Client: My target is the nucleoid-associated protein HMPREF0863_00316 from Bacillota. The site is a largely helical, acid-rich surface with an adjoining glycine-rich loop.

Target: MNMQSLLKQAQKMQKELAKAEELLNKQTYDSTMGGGVVKVTVKGSMEIETICIDEALLEKDGKEDLEEMLKSAINDALSKAVKDKEQKMNALTGGVKMPGGF

Starting antibody Fv: VH: QVQLVQSGAEVKKPGSSVKVSCKASGGTSSRLVIGWVRQAPGQGLEWVGSVNLNRGTANYARKFQGRVTITADKSSNIAYMELTSLRFEDTAVYYCARRYYYKTPYGHPGFTFAFAVWGQGTTVTVSS VL: QSALTQPPSASGSPGQSVTISCTGTYNDIGRYADVSWYQQHAGKVPKLMIFEDSKRPSGVPDRFSGSKSGNTASLTVSGLQAEDEADYYCSSFDLTKREFVFGGGTKLTVL

This is the structural model for those sequences.
């Protein structure tokens, strides 16, 4: 295998990895708390997409439950995104470390 | 591991009051919600109210509103339930129970309304 | 009268399956996955068996399962054993009233 062939293979892999990361950043991950009373959806870019809260938690005596549920749902959804992105990128590379990247 | 230990049995006359304690020990959760649930002889379970030990915020079943006060001593992790104007039908075992705290598969606290850890119960008998 | 309706009794033979029902309304049973089930042996404290309709706490055998359809939740105990003889209570949090509600209980007898 000559040096020019290795360079072409590396360039192709970097392009494929960049495309995969772009698609993963758009993928969504959700988590719920209280059996669905709070639902949070985040993107693979680690940006929160939606937060849904039941109106009954918007009373004064629901504040503490709401705060706990939101914190847990957001952190759980973000961890799902990290784990899924890591697994999908590892599957794409077959577990091989790539120069200058991921 | 969280454990709940309750104060001992009480015998009270009608019209008096009772104050039951529930000490939570073990665990490091920043959120400790203690519910109070009673069970009259031969009867089912009935929620009385709940308190957040760290904030002292309490909620009550409407049935007991005006007769029950649930408080917390944050420094000692003790919850208290005081029931006033006692009647014969208040004769029951009074349990404290902690809201169930568990970890999701991703290592974060899950949230549920369920009660998992129960104290041993405090028998309150109202008799003349 | 209990807010949630359970049959007062149920029975089965060792090795069989028994299903205990718990019927409420949209606001306490049907709206969210917040049904829990408690087992209470005579003279003992309640034990959480199922939470969030169908999830088992650590240490609860998988022969205990929960399900829900509409406003009716169900606890199924498969492979009945003598130690399963106890009272079973369903419970839910009514979000609009902000109160915990319990069923009246079902006495399960293993024949």
């Amino acid at each position: 295998m000559n040096m020019q062939s290795l360079l072409k293979q590396a360039q192709k892999m970097q392009k494929e990895l960049a495309k995969a990361e772009e698609l993963l950043n758009k993928q969504t991950y959700d988590s719920t708390m209280g059996g669905g009373v709070v639902k949070v959806t985040v993107k693979g870019s680690m940006e929160i997409e939606t937060i849904c809260i039941d109106e009954a938690l918007l009373e004064k005596d629901g504040k503490e439950d709401l705060e706990e549920m939101l914190k847990s749902a957001i952190n759980d959804a973000l961890s799902k995104a990290v784990k899924d992105k890591e697994q999908k990128m590892n599957a794409l590379t077959g577990g091989v470390k790539m120069p200058g990247g991921f | 591991q969280v454990q709940l230990v309750q104060s001992g049995a009480e015998v009270k006359k009608p019209g008096s009051s009772v104050k039951v304690s529930c000490k939570a020990s073990g665990g490091t959760s920043s959120r400790l919600v203690i519910g109070w649930v009673r069970q009259a002889p031969g009867q089912g379970l009935e929620w009385v109210g709940s308190v957040n030990l760290n904030r002292g915020t309490a909620n009550y079943a409407r049935k007991f509103q005006g007769r029950v006060t649930i408080t917390a001593d944050k420094s000692s992790n003790i919850a208290y339930m005081e029931l006033t104007s006692l009647r014969f039908e208040d004769t029951a075992v009074y349990y404290c129970a902690r809201r169930y705290y568990y970890k999701t598969p991703y290592g974060h606290p899950g949230f549920t309304f369920a009660f998992a850890v129960w104290g041993q119960g405090t028998t309150v008998t109202v008799s003349s | 009268q209990s807010a949630l309706t359970q049959p007062p009794s149920a029975s089965g033979s060792p090795g069989q399956s028994v299903t205990i029902s718990c019927t409420g309304t949209y606001n306490d049973i049907g709206r969210y996955a917040d049904v829990s089930w408690y087992q209470q042996h005579a003279g003992k404290v309640p034990k959480l068996m199922i939470f969030e309709d169908s999830k088992r706490p650590s240490g609860v055998p998988d022969r205990f399962s929960g399900s829900k359809s509409g406003n009716t939740a169900s606890l199924t105990v498969s492979g009945l054993q003598a130690e399963d003889e106890a009272d079973y209570y369903c419970s839910s949090f009514d979000l609009t009233k902000r109160e915990f509600v319990f069923g009246g209980g079902t006495k399960l007898t293993v024949l």

Consultant: All structures and binding outcomes here come from computation, not measurement. Numbering runs sequentially along each chain. Each design is compared with the reference, the best so far, initially your starting antibody.

Client: Would heavy R to K at position 99 with T to E at position 104 be a gain or a loss for binding?

Consultant: A predicted loss. In CDR-H3, heavy R99 forms a salt bridge with target D65, which the shorter lysine hardly reaches. Heavy E104 pairs with target K83 but gives up threonine's hydrogen bond and packing with target D76. Either substitution could be responsible.

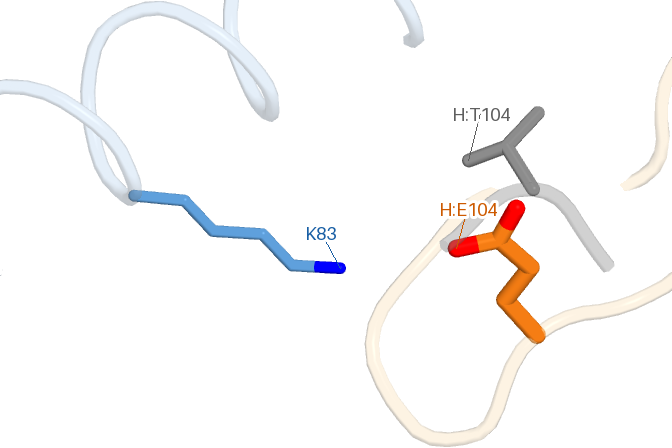
Heavy T to E at position 104 near target K83, with the old binder overlaid on the new pose (old side chain gray, new orange, target blue). The close-ups each come from a single predicted structure, whose polar contacts are dashed; the text follows the consensus of the predictions, so the two can differ.

Client: Does heavy Y to N at position 101 compromise binding?

Consultant: No, it is predicted to match the reference, which stays. This CDR-H3 tyrosine only grazes target E68, and asparagine makes no lasting contact, so there is probably little to lose.

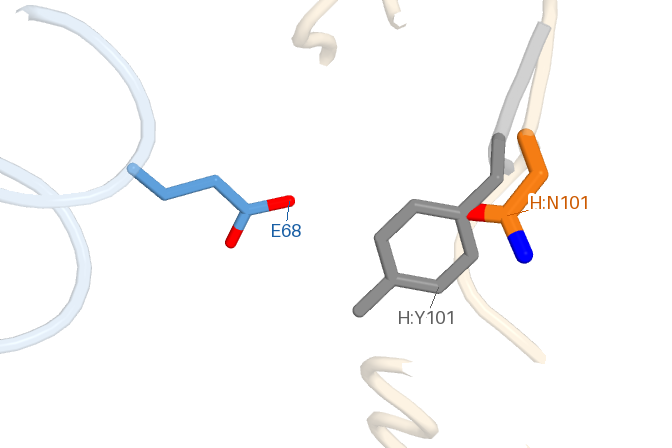
Heavy Y to N at position 101, with target E68.

Client: Should I prioritize heavy R to K at position 31, Y to D at position 106 and H to R at position 108?

Consultant: No, predicted binding falls. Heavy Y106 lies against target D76, S79, K80 and K83; aspartate trades that broad packing for a K83 salt bridge and likely repulsion from D76. Heavy R108 loses histidine's hydrogen bonds to target N75 and S79. In CDR-H1, heavy K31 still pairs with target E68 but sits near the target's positive K71.

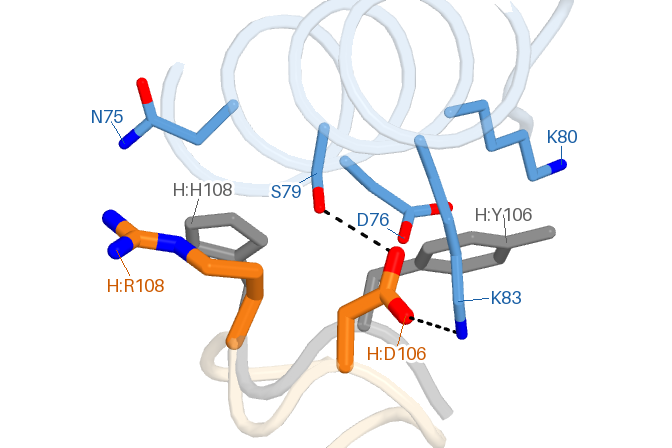
Heavy Y to D at position 106 and H to R at position 108, with target N75, D76, S79, K80 and K83.

Client: True or false: heavy G to W at position 110, with light R to K at position 31 and R to Y at position 98, weakens binding.

Consultant: True, as modelled. In CDR-L1, light K31 loses arginine's salt bridge to target D54. Yet heavy W110 adds packing around target M33 and S72, and light Y98 exchanges a target D61 salt bridge for packing and a hydrogen bond. The lost pairing or tryptophan's bulk may outweigh those additions.

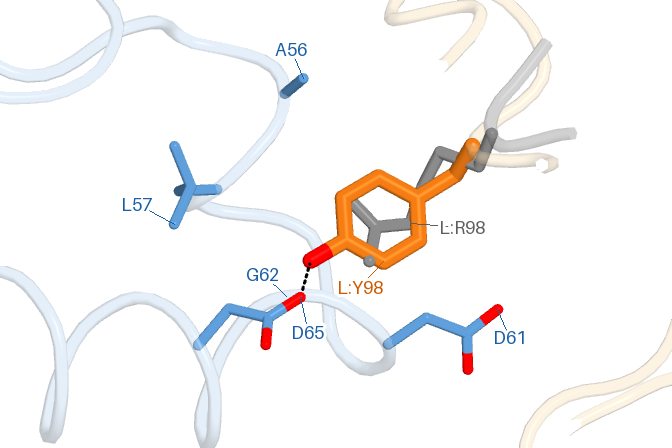
Light R to Y at position 98, with target A56, D61, G62 and D65.

Client: Gain or loss: heavy N to D at position 52 and P to F at position 109, with light R to K at position 98?

Consultant: A computed loss. In CDR-H2, heavy N52 hydrogen-bonds to target E64, whereas aspartate scarcely meets it, plausibly because both are negative. Heavy F109 keeps the backbone hydrogen bond to target S72, and light K98 switches the salt bridge from target D61 to E59.

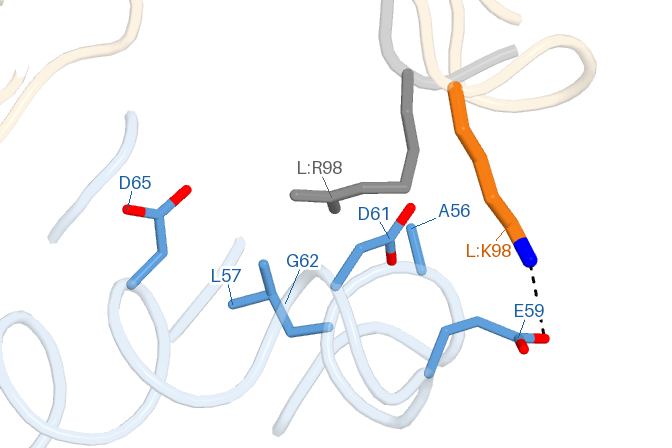
Light R to K at position 98, with target E59 and D61.

Client: Does light R to I at position 98 compromise binding?

Consultant: No, predicted binding is about level, so the reference stays. This CDR-L3 position swaps its salt bridge with target D61 for packing against target A56, suggesting the charge is replaceable.

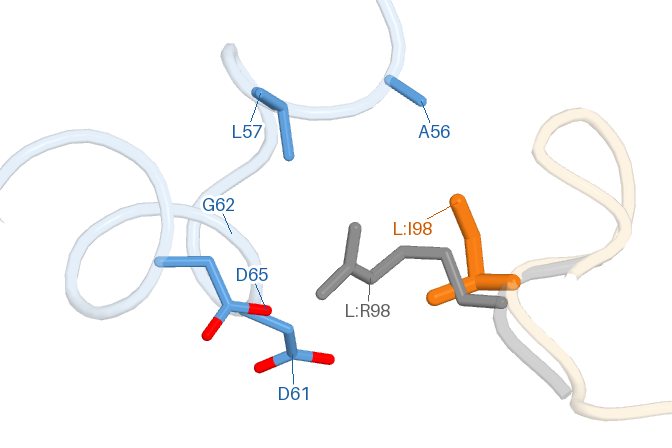
Light R to I at position 98, with target A56 and D61.

Client: Should I prioritize heavy G to A at position 110?

Consultant: Yes, predicted binding rises, and this becomes the reference. Glycine brushes target M33, and alanine brushes both M33 and S72, while some contacts disappear elsewhere. The contacts don't explain the gain; alanine may steady CDR-H3 by restricting its backbone.

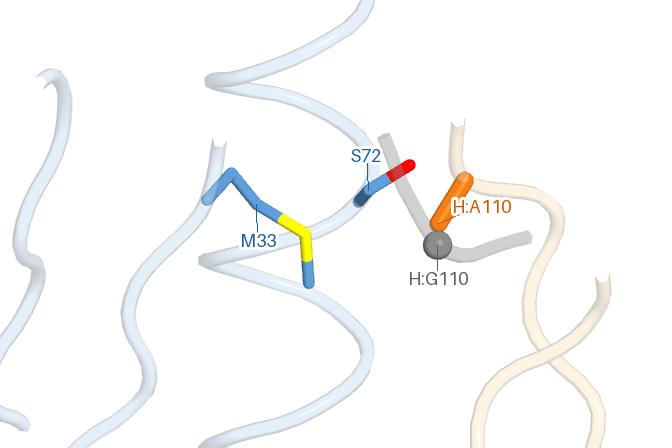
Heavy G to A at position 110, with target M33 and S72.

Client: True or false: the design with heavy R to N at position 55 and light R to Y at position 98 binds less tightly than the reference.

Consultant: False; it is predicted to bind more tightly, and both substitutions carry forward. Light R98 contacts target D61, whereas tyrosine spreads across target A56, D61 and G62 and hydrogen-bonds to D65. Heavy N55 replaces a salt bridge to target E64 with a hydrogen bond, and heavy T57 regains its own. Tyrosine's broader fit may help, but its effect isn't isolated.

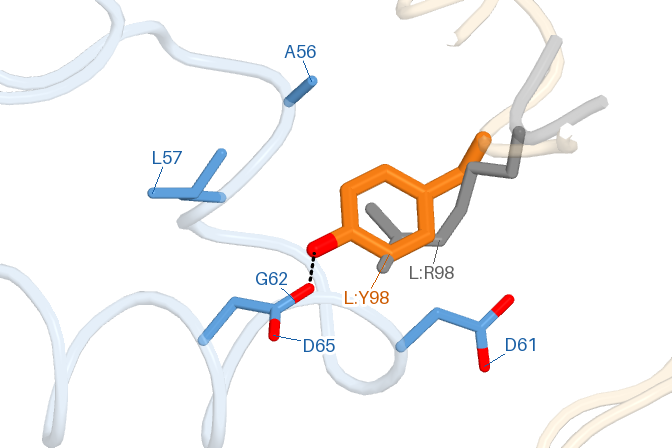
Light R to Y at position 98, with target A56, D61, G62 and D65.

Client: Would heavy Y to L at position 100 and H to V at position 108, with light T to R at position 96, be a gain or a loss?

Consultant: An expected loss. Heavy V108 rests against target S72, N75 and D76 without histidine's hydrogen bonds. The other positions make no stable target contact before or after, though light R31 loses its bridge to target D54. The cause is unresolved.

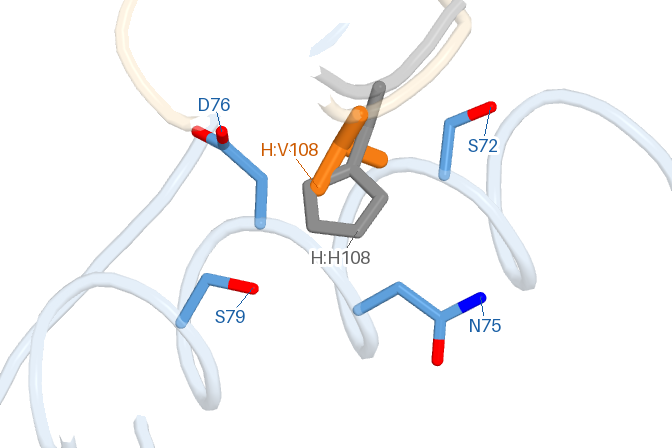
Heavy H to V at position 108, with target S72, N75, D76 and S79.

Client: Do heavy N to R at position 52 and N to D at position 55, with light Y to V at position 32, compromise binding?

Consultant: No, the prediction roughly matches the reference, which stays. Heavy R52 trades a hydrogen bond to target E64 for a salt bridge with D65. That may offset heavy D55 bringing like charge to target E64, and light V32 losing tyrosine's contacts with target G35 and D54.

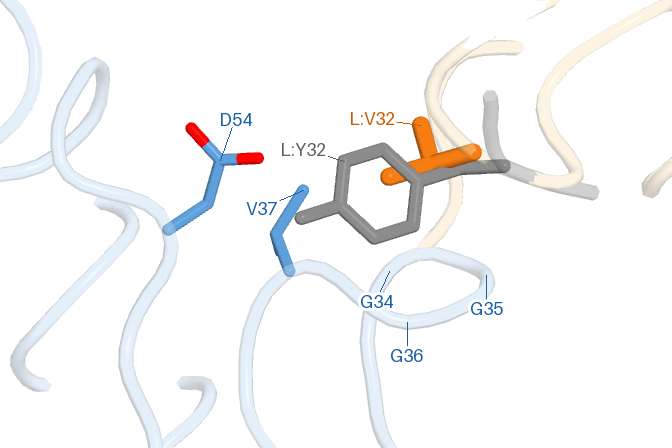
Light Y to V at position 32, with target G35, G36, V37 and D54.

Client: Should I prioritize heavy R to Y at position 99, P to Y at position 105 and Y to H at position 106?

Consultant: No, predicted binding falls sharply. The design cannot be placed reliably on the target, so its contacts are unknown. Heavy P105 has no regular partner, but removing heavy R99's salt bridge and heavy Y106's packing could be costly.

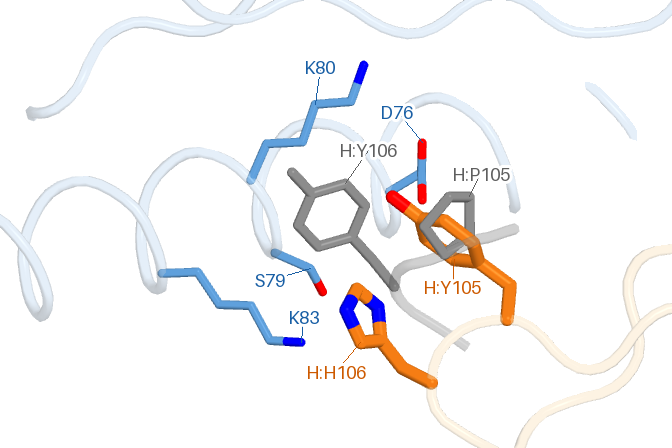
Heavy P to Y at position 105 and Y to H at position 106, overlaid on the reference pose, with target D76, S79, K80 and K83.

Client: True or false: light E to D at position 52 with Y to D at position 98 weakens binding.

Consultant: True, by a wide predicted margin. Light D98 pairs with target K60 but surrenders tyrosine's packing and its hydrogen bond to target D65. In CDR-L2, light D52 loses glutamate's faint contact with target G34 and G35. Heavy-chain contacts with target E64 also thin out.

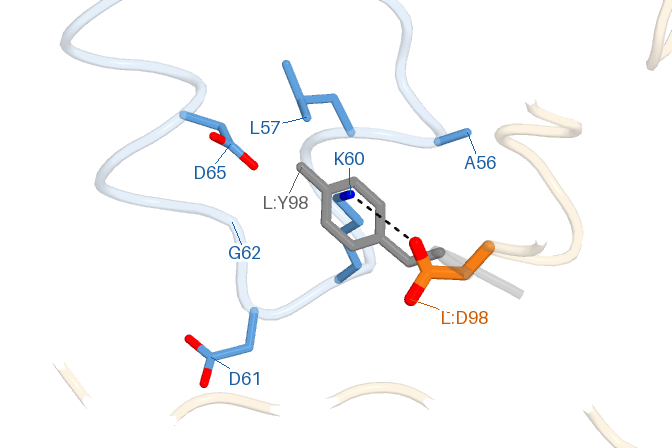
Light Y to D at position 98, with target A56, K60, D61 and D65.

Client: Gain or loss: heavy R to L at position 31 with Y to I at position 106?

Consultant: A large predicted loss. Heavy L31 still lies against target E68, but heavy I106 keeps only target S79 and K80, losing D76 and K83, and the pose shifts. Lost aromatic reach and lost positive charge may both matter.

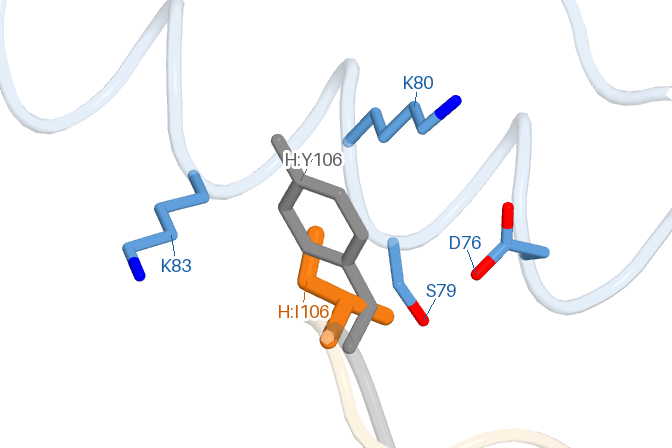
Heavy Y to I at position 106, with target D76, S79, K80 and K83.

Client: Does heavy T to S at position 104 with light Y to E at position 98 compromise binding?

Consultant: Yes, severely in the prediction. Heavy S104 keeps the hydrogen bond to target D76 but loses threonine's packing. Light E98 gives up tyrosine's contacts with target D61, G62 and D65 and sits beside target E59, which probably repels it.

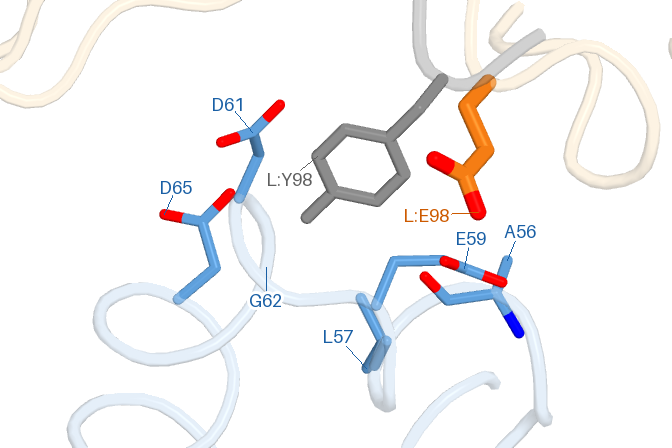
Light Y to E at position 98, with target A56, E59, D61 and D65.

Client: Should I prioritize heavy N to R at position 52, N to R at position 55 and H to V at position 108?

Consultant: Yes, predicted binding rises, and all three carry forward. Where the asparagines hydrogen-bond to target E64, heavy R52 forms salt bridges with target E64, D65 and E68, and heavy R55 with E64. Heavy V108 again trades hydrogen bonds for contact with target S72. Charge complementarity is a likely explanation, though no substitution is isolated.

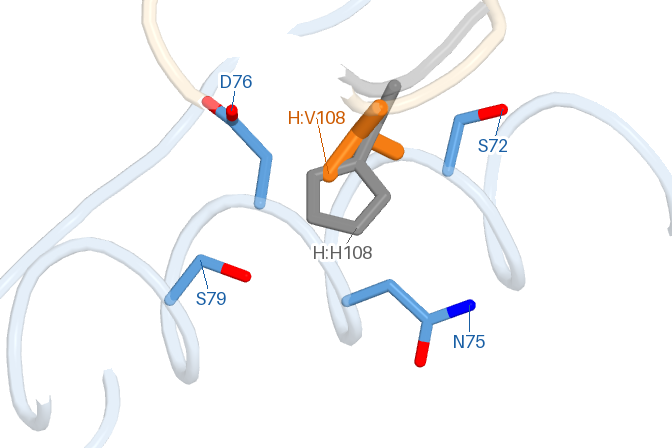
Heavy H to V at position 108, with target S72, N75, D76 and S79.

Client: Which design is best overall?

Consultant: That one, predicted to bind far better than the start. Its substitutions are heavy R52, V108 and A110 and light Y98; heavy position 55 is back to its original arginine.

Final design: VH: QVQLVQSGAEVKKPGSSVKVSCKASGGTSSRLVIGWVRQAPGQGLEWVGSVRLNRGTANYARKFQGRVTITADKSSNIAYMELTSLRFEDTAVYYCARRYYYKTPYGVPAFTFAFAVWGQGTTVTVSS VL: QSALTQPPSASGSPGQSVTISCTGTYNDIGRYADVSWYQQHAGKVPKLMIFEDSKRPSGVPDRFSGSKSGNTASLTVSGLQAEDEADYYCSSFDLTKYEFVFGGGTKLTVL

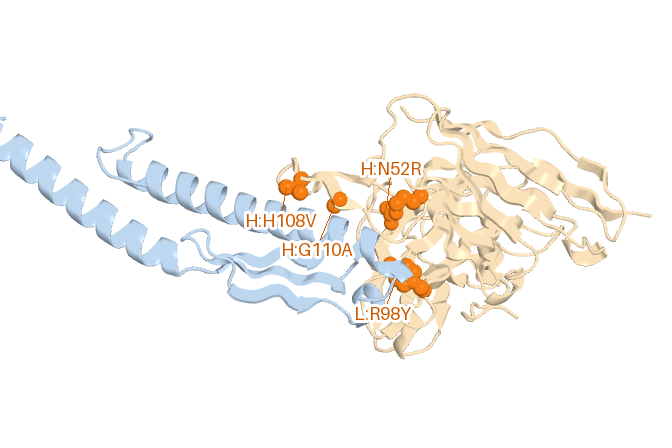
The final complex, with the target pale blue, the binder pale orange and side chains that differ from the start as orange spheres.

Client: What does this target want from a binder?

Consultant: The predictions favor arginines at heavy 52, 55 and 99, facing the target's acidic E64, D65 and E68. They favor tyrosines for broad packing: heavy Y106 across target S79, K80 and K83, and light Y98 by target D61, G62 and D65. Small alanine at heavy 110 is the only gain shown by a lone substitution.

The best design also keeps heavy F111 and F113 on target M69, heavy T104 and V108 on target D76, and light R31 and Y32 on target D54. The predictions argue against acids at light 98 or heavy 52, and against replacing heavy R99 or Y106, though those warnings all come from combined substitutions.